Fitting a minibinder to carbon monoxide dehydrogenase subunit G

The starting design was a 78-residue minibinder that lay with its sixth strand along a strand of the target, carbon monoxide dehydrogenase subunit G from Halobacteriales.

Target sequence, possibly one domain of the protein: MASEDANQDATTVSVTVERRLDAPPEVVWDSIGDISVTRAMLPGCEKLDFGVDRDYVEAGDEGTATIAIGIGPISPSFETDVEVLRRDYPEMAITASGSAAGSTFDTTADLSLAATDGGEQTDVTWDATAAVTGRVETFSGALKPVVAEVAQRFFEQLDDHVTGRTEQSD

Starting binder sequence: MLTWFIEVKEDEYQIGGMNLNMKKYGSLEVQYDEDKDIFSFLKKDKDGNVLEKISIHVPKSDPMYQNVRKDVERILSQ

Predicted complex (target, then binder):
Amino acid sequence: MASEDANQDATTVSVTVERRLDAPPEVVWDSIGDISVTRAMLPGCEKLDFGVDRDYVEAGDEGTATIAIGIGPISPSFETDVEVLRRDYPEMAITASGSAAGSTFDTTADLSLAATDGGEQTDVTWDATAAVTGRVETFSGALKPVVAEVAQRFFEQLDDHVTGRTEQSD
Amino acid sequence: MLTWFIEVKEDEYQIGGMNLNMKKYGSLEVQYDEDKDIFSFLKKDKDGNVLEKISIHVPKSDPMYQNVRKDVERILSQ
């Protein structure tokens, strides 16, 4: 019976990114925990605020973020509540929740680091699962590509940051 | 109306209207795990090492499943 499965069920979006970075795990770890660095790396991030005076997040920190992501000719703005669930090297977990366009979302993202190449490189695994409730049929078609694009842009920025890469062509 | 599609041109993949610019990489690979309904996009360097793998779960109940499956099967048959 198709109707009961679609009644109140959330649509789940799951994305996993596995990325190798040419930097030691300590550098990667410090970068992803640094509030100002993370704010700069998040695509479309207009605000990321945990209400603390520290430079780095800690488990239990709660904050807010405003992210504006372009989808074709539209750039919707997403207000999110974020919480750092865990930050115990080499693992970190964050939740993010909010509402946009008549839908609500609740996301959990888990990140882990593994040293490779004698500790000179890092394998990052990032797992995100989002539950979307509301106007699922219309919205779910856009969510998967948006999540994938945000993840790709973020990890490109992280790669640039941790390698100290500056485009020097003379 | 939003649609999900995958298009491959040279070093680019376009998924659902978003451009995945891959020109930093040497090659691109698409994989499909039929048992788990997981579609993966692997970015490789010129030596064939996987630098990044992005996996998206698209369950068979998702209205976009058939479109994504069809596009991936087309790519894999090439």
């Amino acid at each position: 019976m198709a109707s009961e499965d679609a009644n109140q069920d959330a649509t789940t979006v799951s994305v996993t990114v596995e990325r190798r970075l040419d930097a030691p795990p300590e550098v990667v770890w410090d970068s992803i925990g640094d509030i100002s660095v993370t704010r700069a790396m998040l695509p479309g991030c207009e605000k990321l605020d945990f209400g603390v005076d520290r430079d780095y997040v800690e488990a239990g920190d709660e904050g807010t973020a405003t992210i504006a992501i372009g989808i074709g000719p539209i750039s919707p703005s997403f207000e999110t509540d974020v919480e750092v669930l865990r930050r115990d090297y080499p693992e970190m977990a964050i939740t993010a929740s909010g509402s946009a366009a008549g839908s609500t979302f609740d996301t959990t993202a888990d990140l882990s680091l593994a040293a490779t190449d004698g500790g000179e490189q890092t394998d990052v695994t990032w797992d995100a699962t989002a539950a979307v409730t509301g106007r699922v049929e219309t919205f779910s078609g856009a969510l998967k590509p948006v999540v994938a694009e945000v993840a790709q842009r973020f990890f490109e920025q992280l790669d640039d940051h941790v390698t100290g890469r500056t485009e020097q062509s003379d | 109306m939003l649609t999900w599609f995958i298009e491959v041109k040279e070093d680019e993949y376009q998924i659902g209207g978003m451009n995945l610019n891959m020109k930093k990489y040497g090659s691109l690979e698409v994989q499909y795990d039929e048992d788990k309904d997981i579609f993966s996009f692997l970015k490789k360097d010129k030596d064939g090492n996987v630098l990044e793998k992005i996996s998206i779960h698209v369950p068979k109940s998702d209205p976009m499943y058939q479109n994504v499956r069809k596009d991936v099967e087309r790519i894999l048959s090439q």

Binder residues Leu51, Lys53, Ser55 and His57 made backbone hydrogen bonds with target Arg20, Glu18, Thr16 and Ser14, respectively. Between them, the binder's Glu52 formed a salt bridge with target Arg19, its Ile54 rested against target Val17 and Gln152, and its Ile56 met target Lys144 on a neighboring helix. Below, residues belong to the binder unless marked as the target's.

All structures were predicted, and each effect came from comparing computed interfaces, with nothing measured.

The first step put tyrosine in place of Ile54, and predicted binding was weaker. Isoleucine had fitted against target Val17 and Gln152, where strand met helix, whereas the variant could not be placed reliably. The aromatic ring may have been too bulky for that space. The starting design remained the running best.

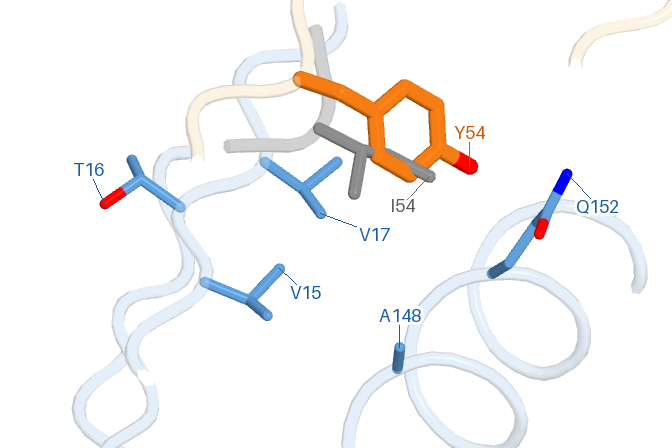
Tyrosine (orange) in place of Ile54 (gray), with target Val15, Thr16, Val17, Ala148 and Gln152 in blue. Here and below, any dashes link polar atoms that lie close in one sampled model; a bond that most other predictions lack is treated as absent in the text.

Tyrosine in place of Glu12, together with aspartate in place of Lys24, left the modelled interaction about the same. Position 12, on the second strand, had no lasting target contact in either form. Loop position 24 lost a potentially repulsive approach to target Arg165 and the binder shifted, but neither substitution was kept.

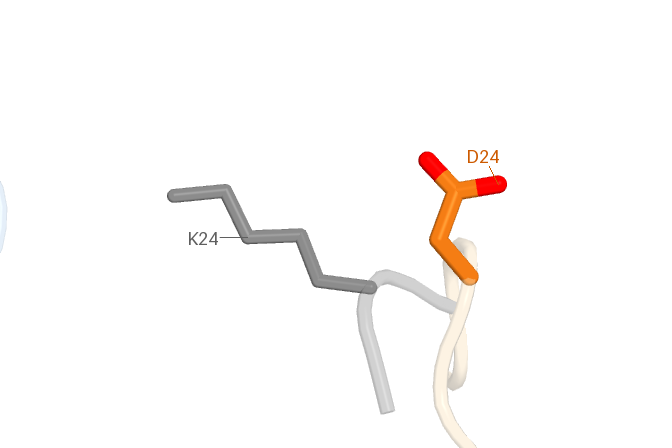
Aspartate in place of Lys24, with the old binder laid onto the new pose and no target residue near enough to draw.

With tryptophan in place of Leu2, predicted binding was essentially unchanged. On the first strand, leucine had touched target Ala142, and the larger ring also reached target Ile71, Gly141 and Pro145. Covering more surface brought no evident benefit here, and leucine stayed.

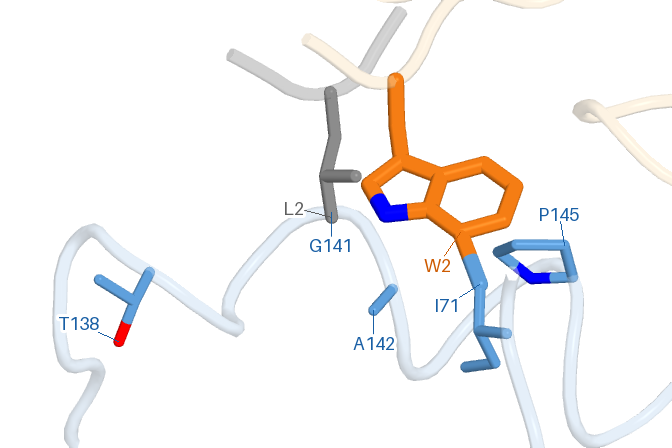
Tryptophan in place of Leu2, with target Ile71, Thr138, Gly141, Ala142 and Pro145.

Aspartate in place of Asn21 was favored by the calculation. Neither side chain at this third-strand position held a steady contact with the target, so direct contacts did not explain the gain. The binder moved, and in this design Lys24 and Lys43 both formed salt bridges with target Glu156. It became the running best, and Asp21 was carried forward.

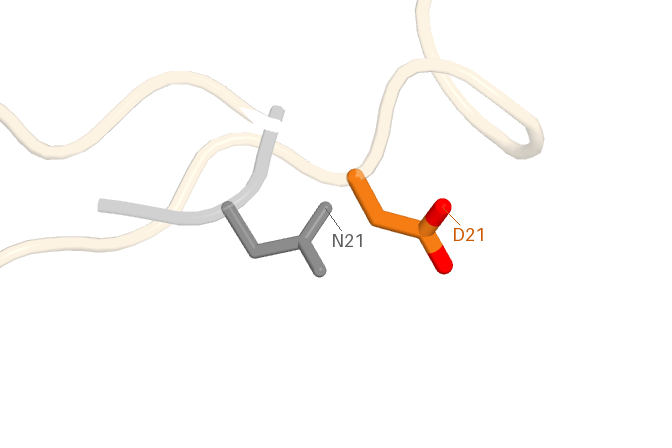
Aspartate in place of Asn21, with no target residue near enough to draw.

The next step put tyrosine in place of Glu52, and the modelled interaction got much weaker. Glutamate had lain against target Val17 and Arg19 and paired with the arginine's charge, although it also sat near acidic target Glu156. The variant had no dependable placement, plausibly because a bulky neutral ring could not replace the salt bridge.

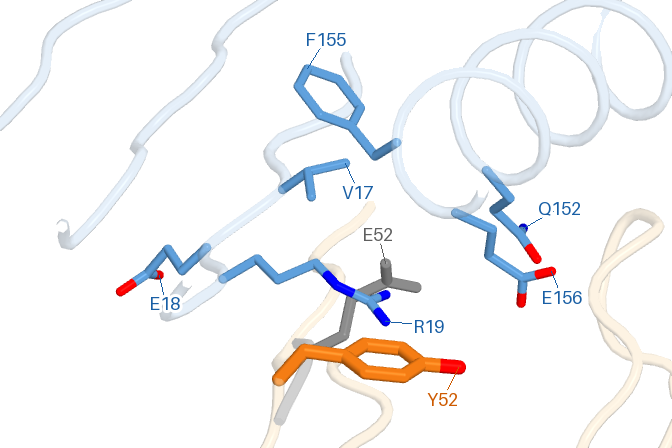
Tyrosine in place of Glu52, with target Val17, Arg19, Gln152, Phe155 and Glu156.

A design with asparagine in place of Met18 was expected to be a weaker binder. Methionine, on the third strand, had leaned on target Gln152. In a shifted pose, asparagine touched target Glu149 and hydrogen-bonded to it. That polar contact apparently did not make up for the longer, nonpolar side chain.

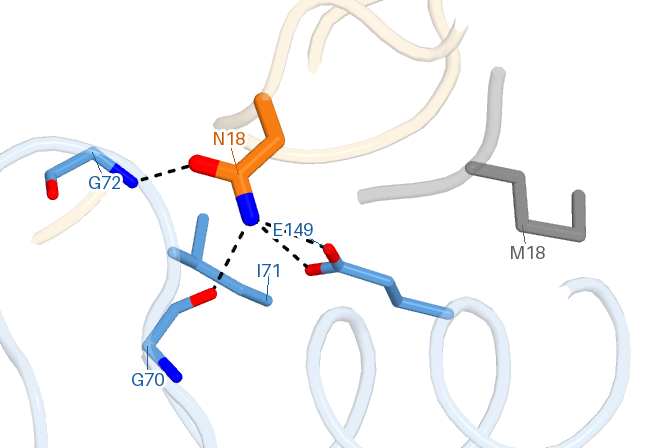
Asparagine in place of Met18, with the old binder laid onto the new pose and target Gly70, Ile71, Gly72 and Glu149 drawn.

Histidine in place of Lys43 and aspartate in place of Leu51 were together disfavored by the calculation. Position 43, on the fifth strand, lost its salt bridge to target Glu156, and the binder moved. Position 51 kept its bond to target Arg20, which ran through the backbone. The lost charge pair was a likely cause, though the two effects were not separated.

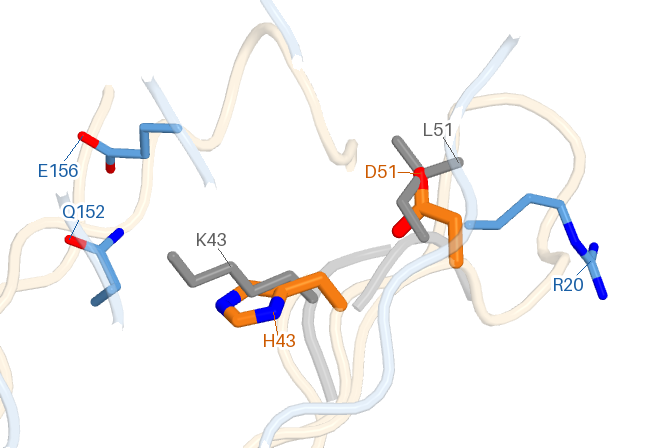
Aspartate in place of Leu51 and histidine in place of Lys43, with target Arg20, Gln152 and Glu156.

With alanine in place of Gly17 and tyrosine in place of Glu52, predicted binding was far weaker. The loop glycine had made no steady target contact, while the glutamate had paired with target Arg19, and no reliable pose emerged without them. Tyrosine alone had already caused a large loss, and alanine did not rescue it.

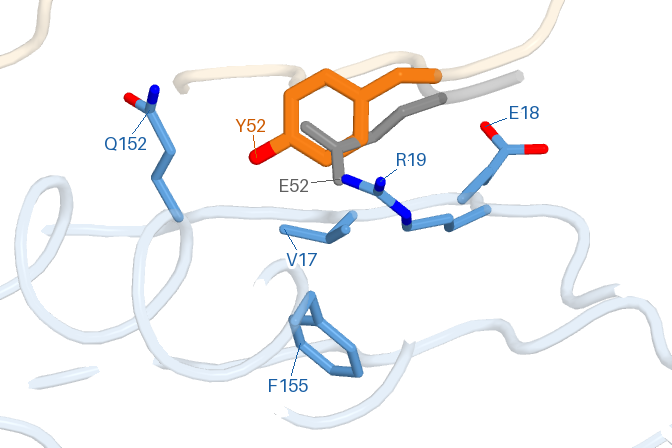
Tyrosine in place of Glu52, with target Val17, Glu18, Arg19, Gln152 and Phe155.

Glutamate in place of Lys24 and serine in place of Lys43 made the modelled interaction much weaker. Both lysines had bridged to target Glu156, and neither replacement held on to the target. The binder settled differently, with Leu2, Trp4 and Met18 finding new contacts. Losing positive charge beside an acidic stretch of helix probably outweighed these, along with any relief of repulsion between Lys24 and target Arg19.

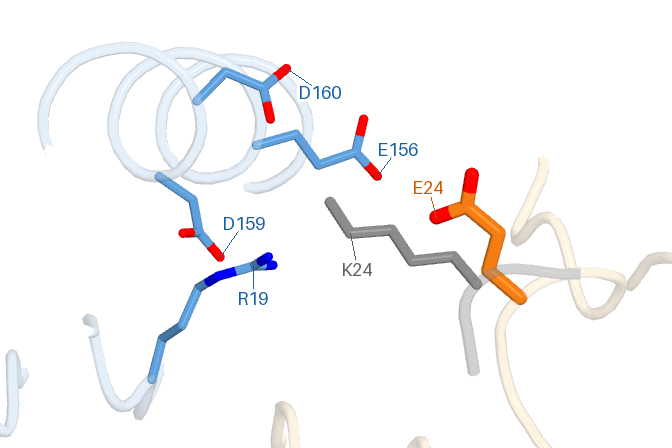
Glutamate in place of Lys24, with target Arg19, Glu156, Asp159 and Asp160.

Another step combined lysine in place of Glu52 with threonine in place of Ile56, and the calculation disfavored it. Lys52 gained a salt bridge to target Glu156 but faced target Arg19 with a like charge. Where isoleucine had only grazed the target, Thr56 touched target Lys144 and hydrogen-bonded to the backbone of target Ser14, while His57 lost its own backbone bond to that serine. Either the charge reversal or the disturbed strand pairing could have been responsible.

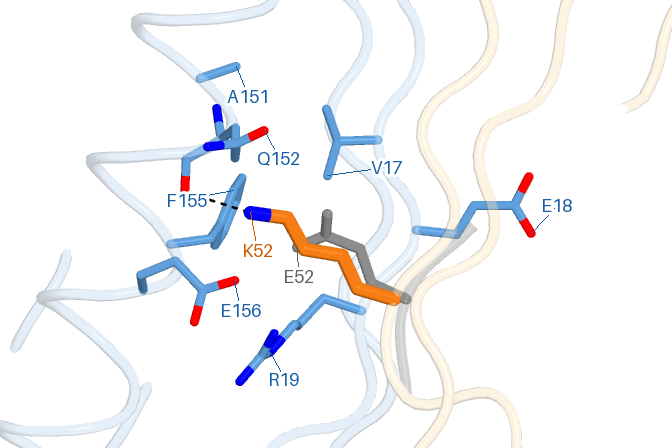
Lysine in place of Glu52, with target Val17, Arg19, Gln152, Phe155 and Glu156.

Glutamine in place of Lys43, with isoleucine in place of Leu51, gave weaker predicted binding. The backbone bond from position 51 to target Arg20 again survived a shift in pose, while neutral glutamine lost the link to target Glu156. This pointed once more to the lysine's charge, without isolating it.

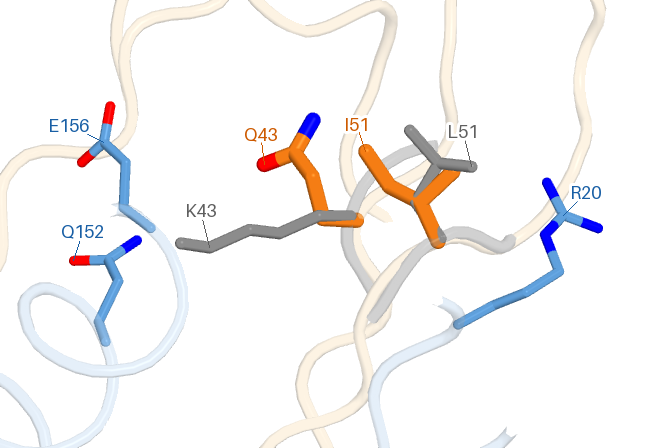
Isoleucine in place of Leu51 and glutamine in place of Lys43, with target Arg20, Gln152 and Glu156.

A design carrying lysine in place of Leu51 and leucine in place of Glu52 was expected to be a much weaker binder. The pose moved, but Lys51 preserved the backbone bond to target Arg20. Leu52 still touched target Arg19 without being able to form a salt bridge, which suggested that packing alone was insufficient there.

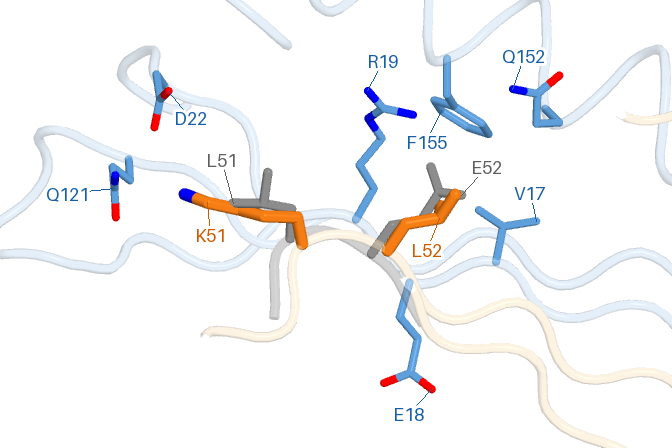
Leucine in place of Glu52 and lysine in place of Leu51, with target Val17, Glu18, Arg19, Asp22 and Gln152.

Phenylalanine in place of Lys43 and asparagine in place of Glu52 were strongly disfavored by the calculation. These substitutions removed the charged partners of target Glu156 and Arg19 at once, which may be why the binder could not be positioned with confidence.

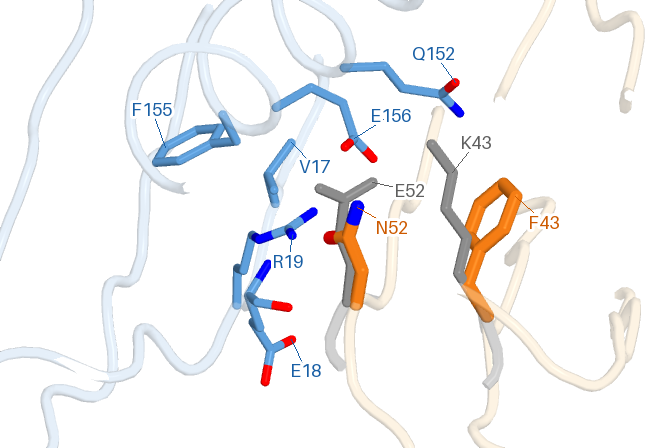
Asparagine in place of Glu52 and phenylalanine in place of Lys43, with target Val17, Arg19, Gln152, Phe155 and Glu156.

With phenylalanine in place of Tyr25 and aspartate in place of Ser61, both in loops, predicted binding was much stronger. Tyrosine had hydrogen-bonded to target Arg19 and Glu156, whereas phenylalanine, lacking the hydroxyl, only brushed the arginine. Position 61 had no steady contact before or after. Elsewhere, Met18 gained packing against target Pro145, Lys24 against target Glu156 and Ile56 against target Ala148, while Glu52 left target Val17. A closer fit along the helix may have supplied the gain, but neither substitution could be credited alone. Both joined Asp21 in the running best.

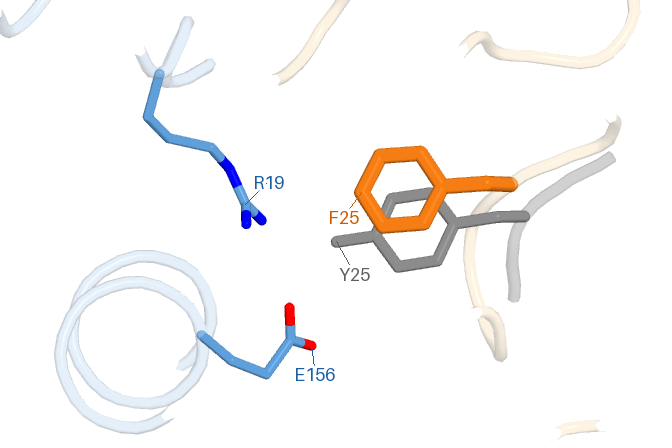
Phenylalanine in place of Tyr25, with target Arg19 and Glu156.

The next step put asparagine in place of both Ser55 and Met64, and the modelled interaction got far weaker. Ser55 had paired through its backbone with target Thr16, and Met64, on the binder's first helix, had covered target Lys144 and Pro145. No trustworthy pose remained. Asparagine tends to suit strands poorly and is shorter and more polar than methionine, so either substitution could have contributed.

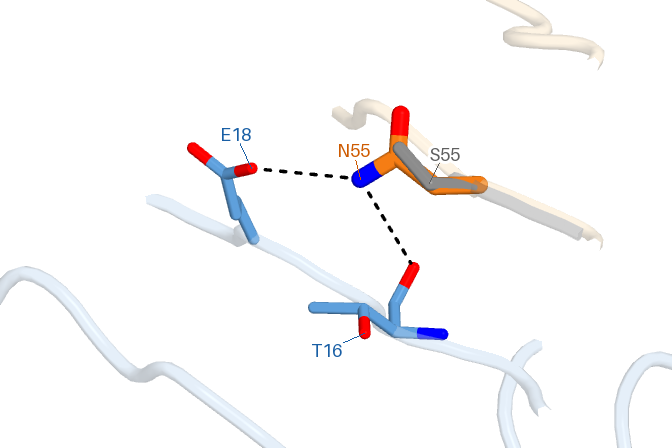
Asparagine in place of Ser55, with target Thr16 and Glu18.

Valine in place of Ile56 was heavily disfavored by the calculation. Isoleucine had spanned target Val15 on the strand and target Lys144 and Ala148 on the helix. Valine, one carbon smaller, kept only target Val15, and Met18 and Lys24 also lost packing on the helix, although Trp4 gained some. The extra reach of isoleucine seemed to matter for engaging strand and helix together.

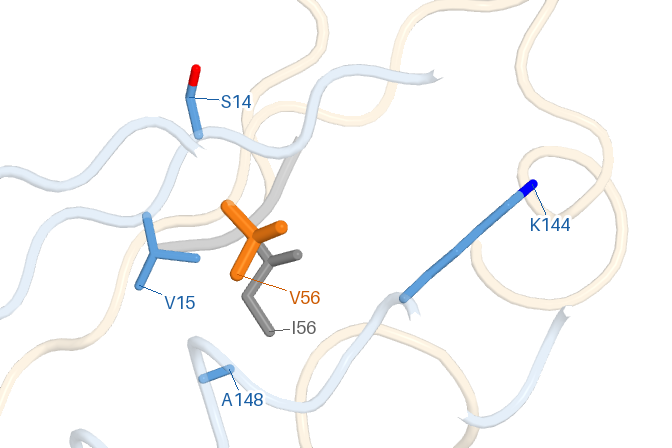
Valine in place of Ile56, with target Ser14, Val15, Lys144 and Ala148.

Threonine in place of Val68 made predicted binding much weaker. Neither residue at this helix position steadily touched the target, yet the binder shifted, Met18 moved from target Pro145 to target Gln152, and Lys24 lost a salt bridge to target Asp160. The effect was presumably indirect, perhaps from a polar hydroxyl disturbing the binder's own packing.

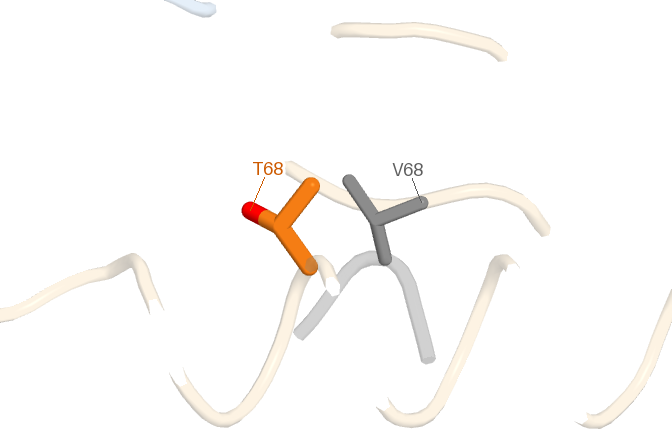
Threonine in place of Val68, with no target residue near enough to draw.

The best design overall carried aspartate in place of Asn21, phenylalanine in place of Tyr25 and aspartate in place of Ser61. Its interface was predicted with confidence, and it was expected to be a much stronger binder than the starting design.

Final binder sequence: MLTWFIEVKEDEYQIGGMNLDMKKFGSLEVQYDEDKDIFSFLKKDKDGNVLEKISIHVPKDDPMYQNVRKDVERILSQ

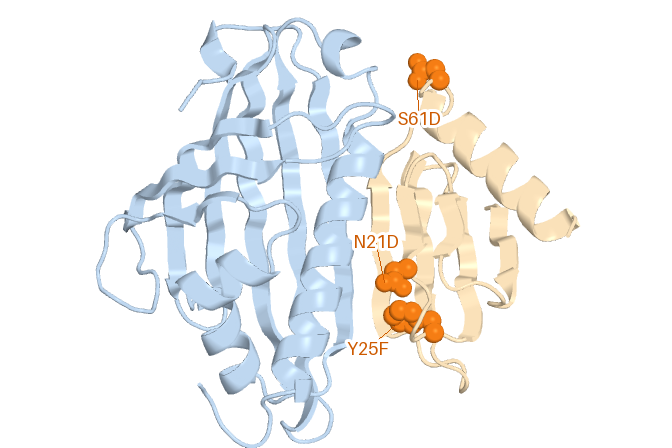
The whole final complex, with the target in pale blue, the binder in pale orange and the side chains that differ from the start as orange spheres.

Against this target, the predictions favored a binder strand paired through the backbone of positions 51, 53 and 55 with target Arg20, Glu18 and Thr16. Between those positions they favored glutamate at 52 for target Arg19, and isoleucine at 54 and 56 to span the target's strand and helix. Along that helix, the best model set nonpolar Met18 and Met64 against target Pro145, acidic Asp62 against target Lys144, and basic Lys24 against target Glu156 and Asp160. Lysine also appeared preferable at 43, where it ended up hydrogen-bonded to target Gln152, though it was never changed alone. Asp21 and the pairing of Phe25 with Asp61 were favored despite making little direct contact.

The predictions argued against giving up the negative charge at 52, putting a bulky ring at 54, shortening the side chain at 56, or removing the lysines at 24 and 43 together. They also disfavored the polar replacements tried for Met18 and Val68, even though Val68 had no steady contact with the target.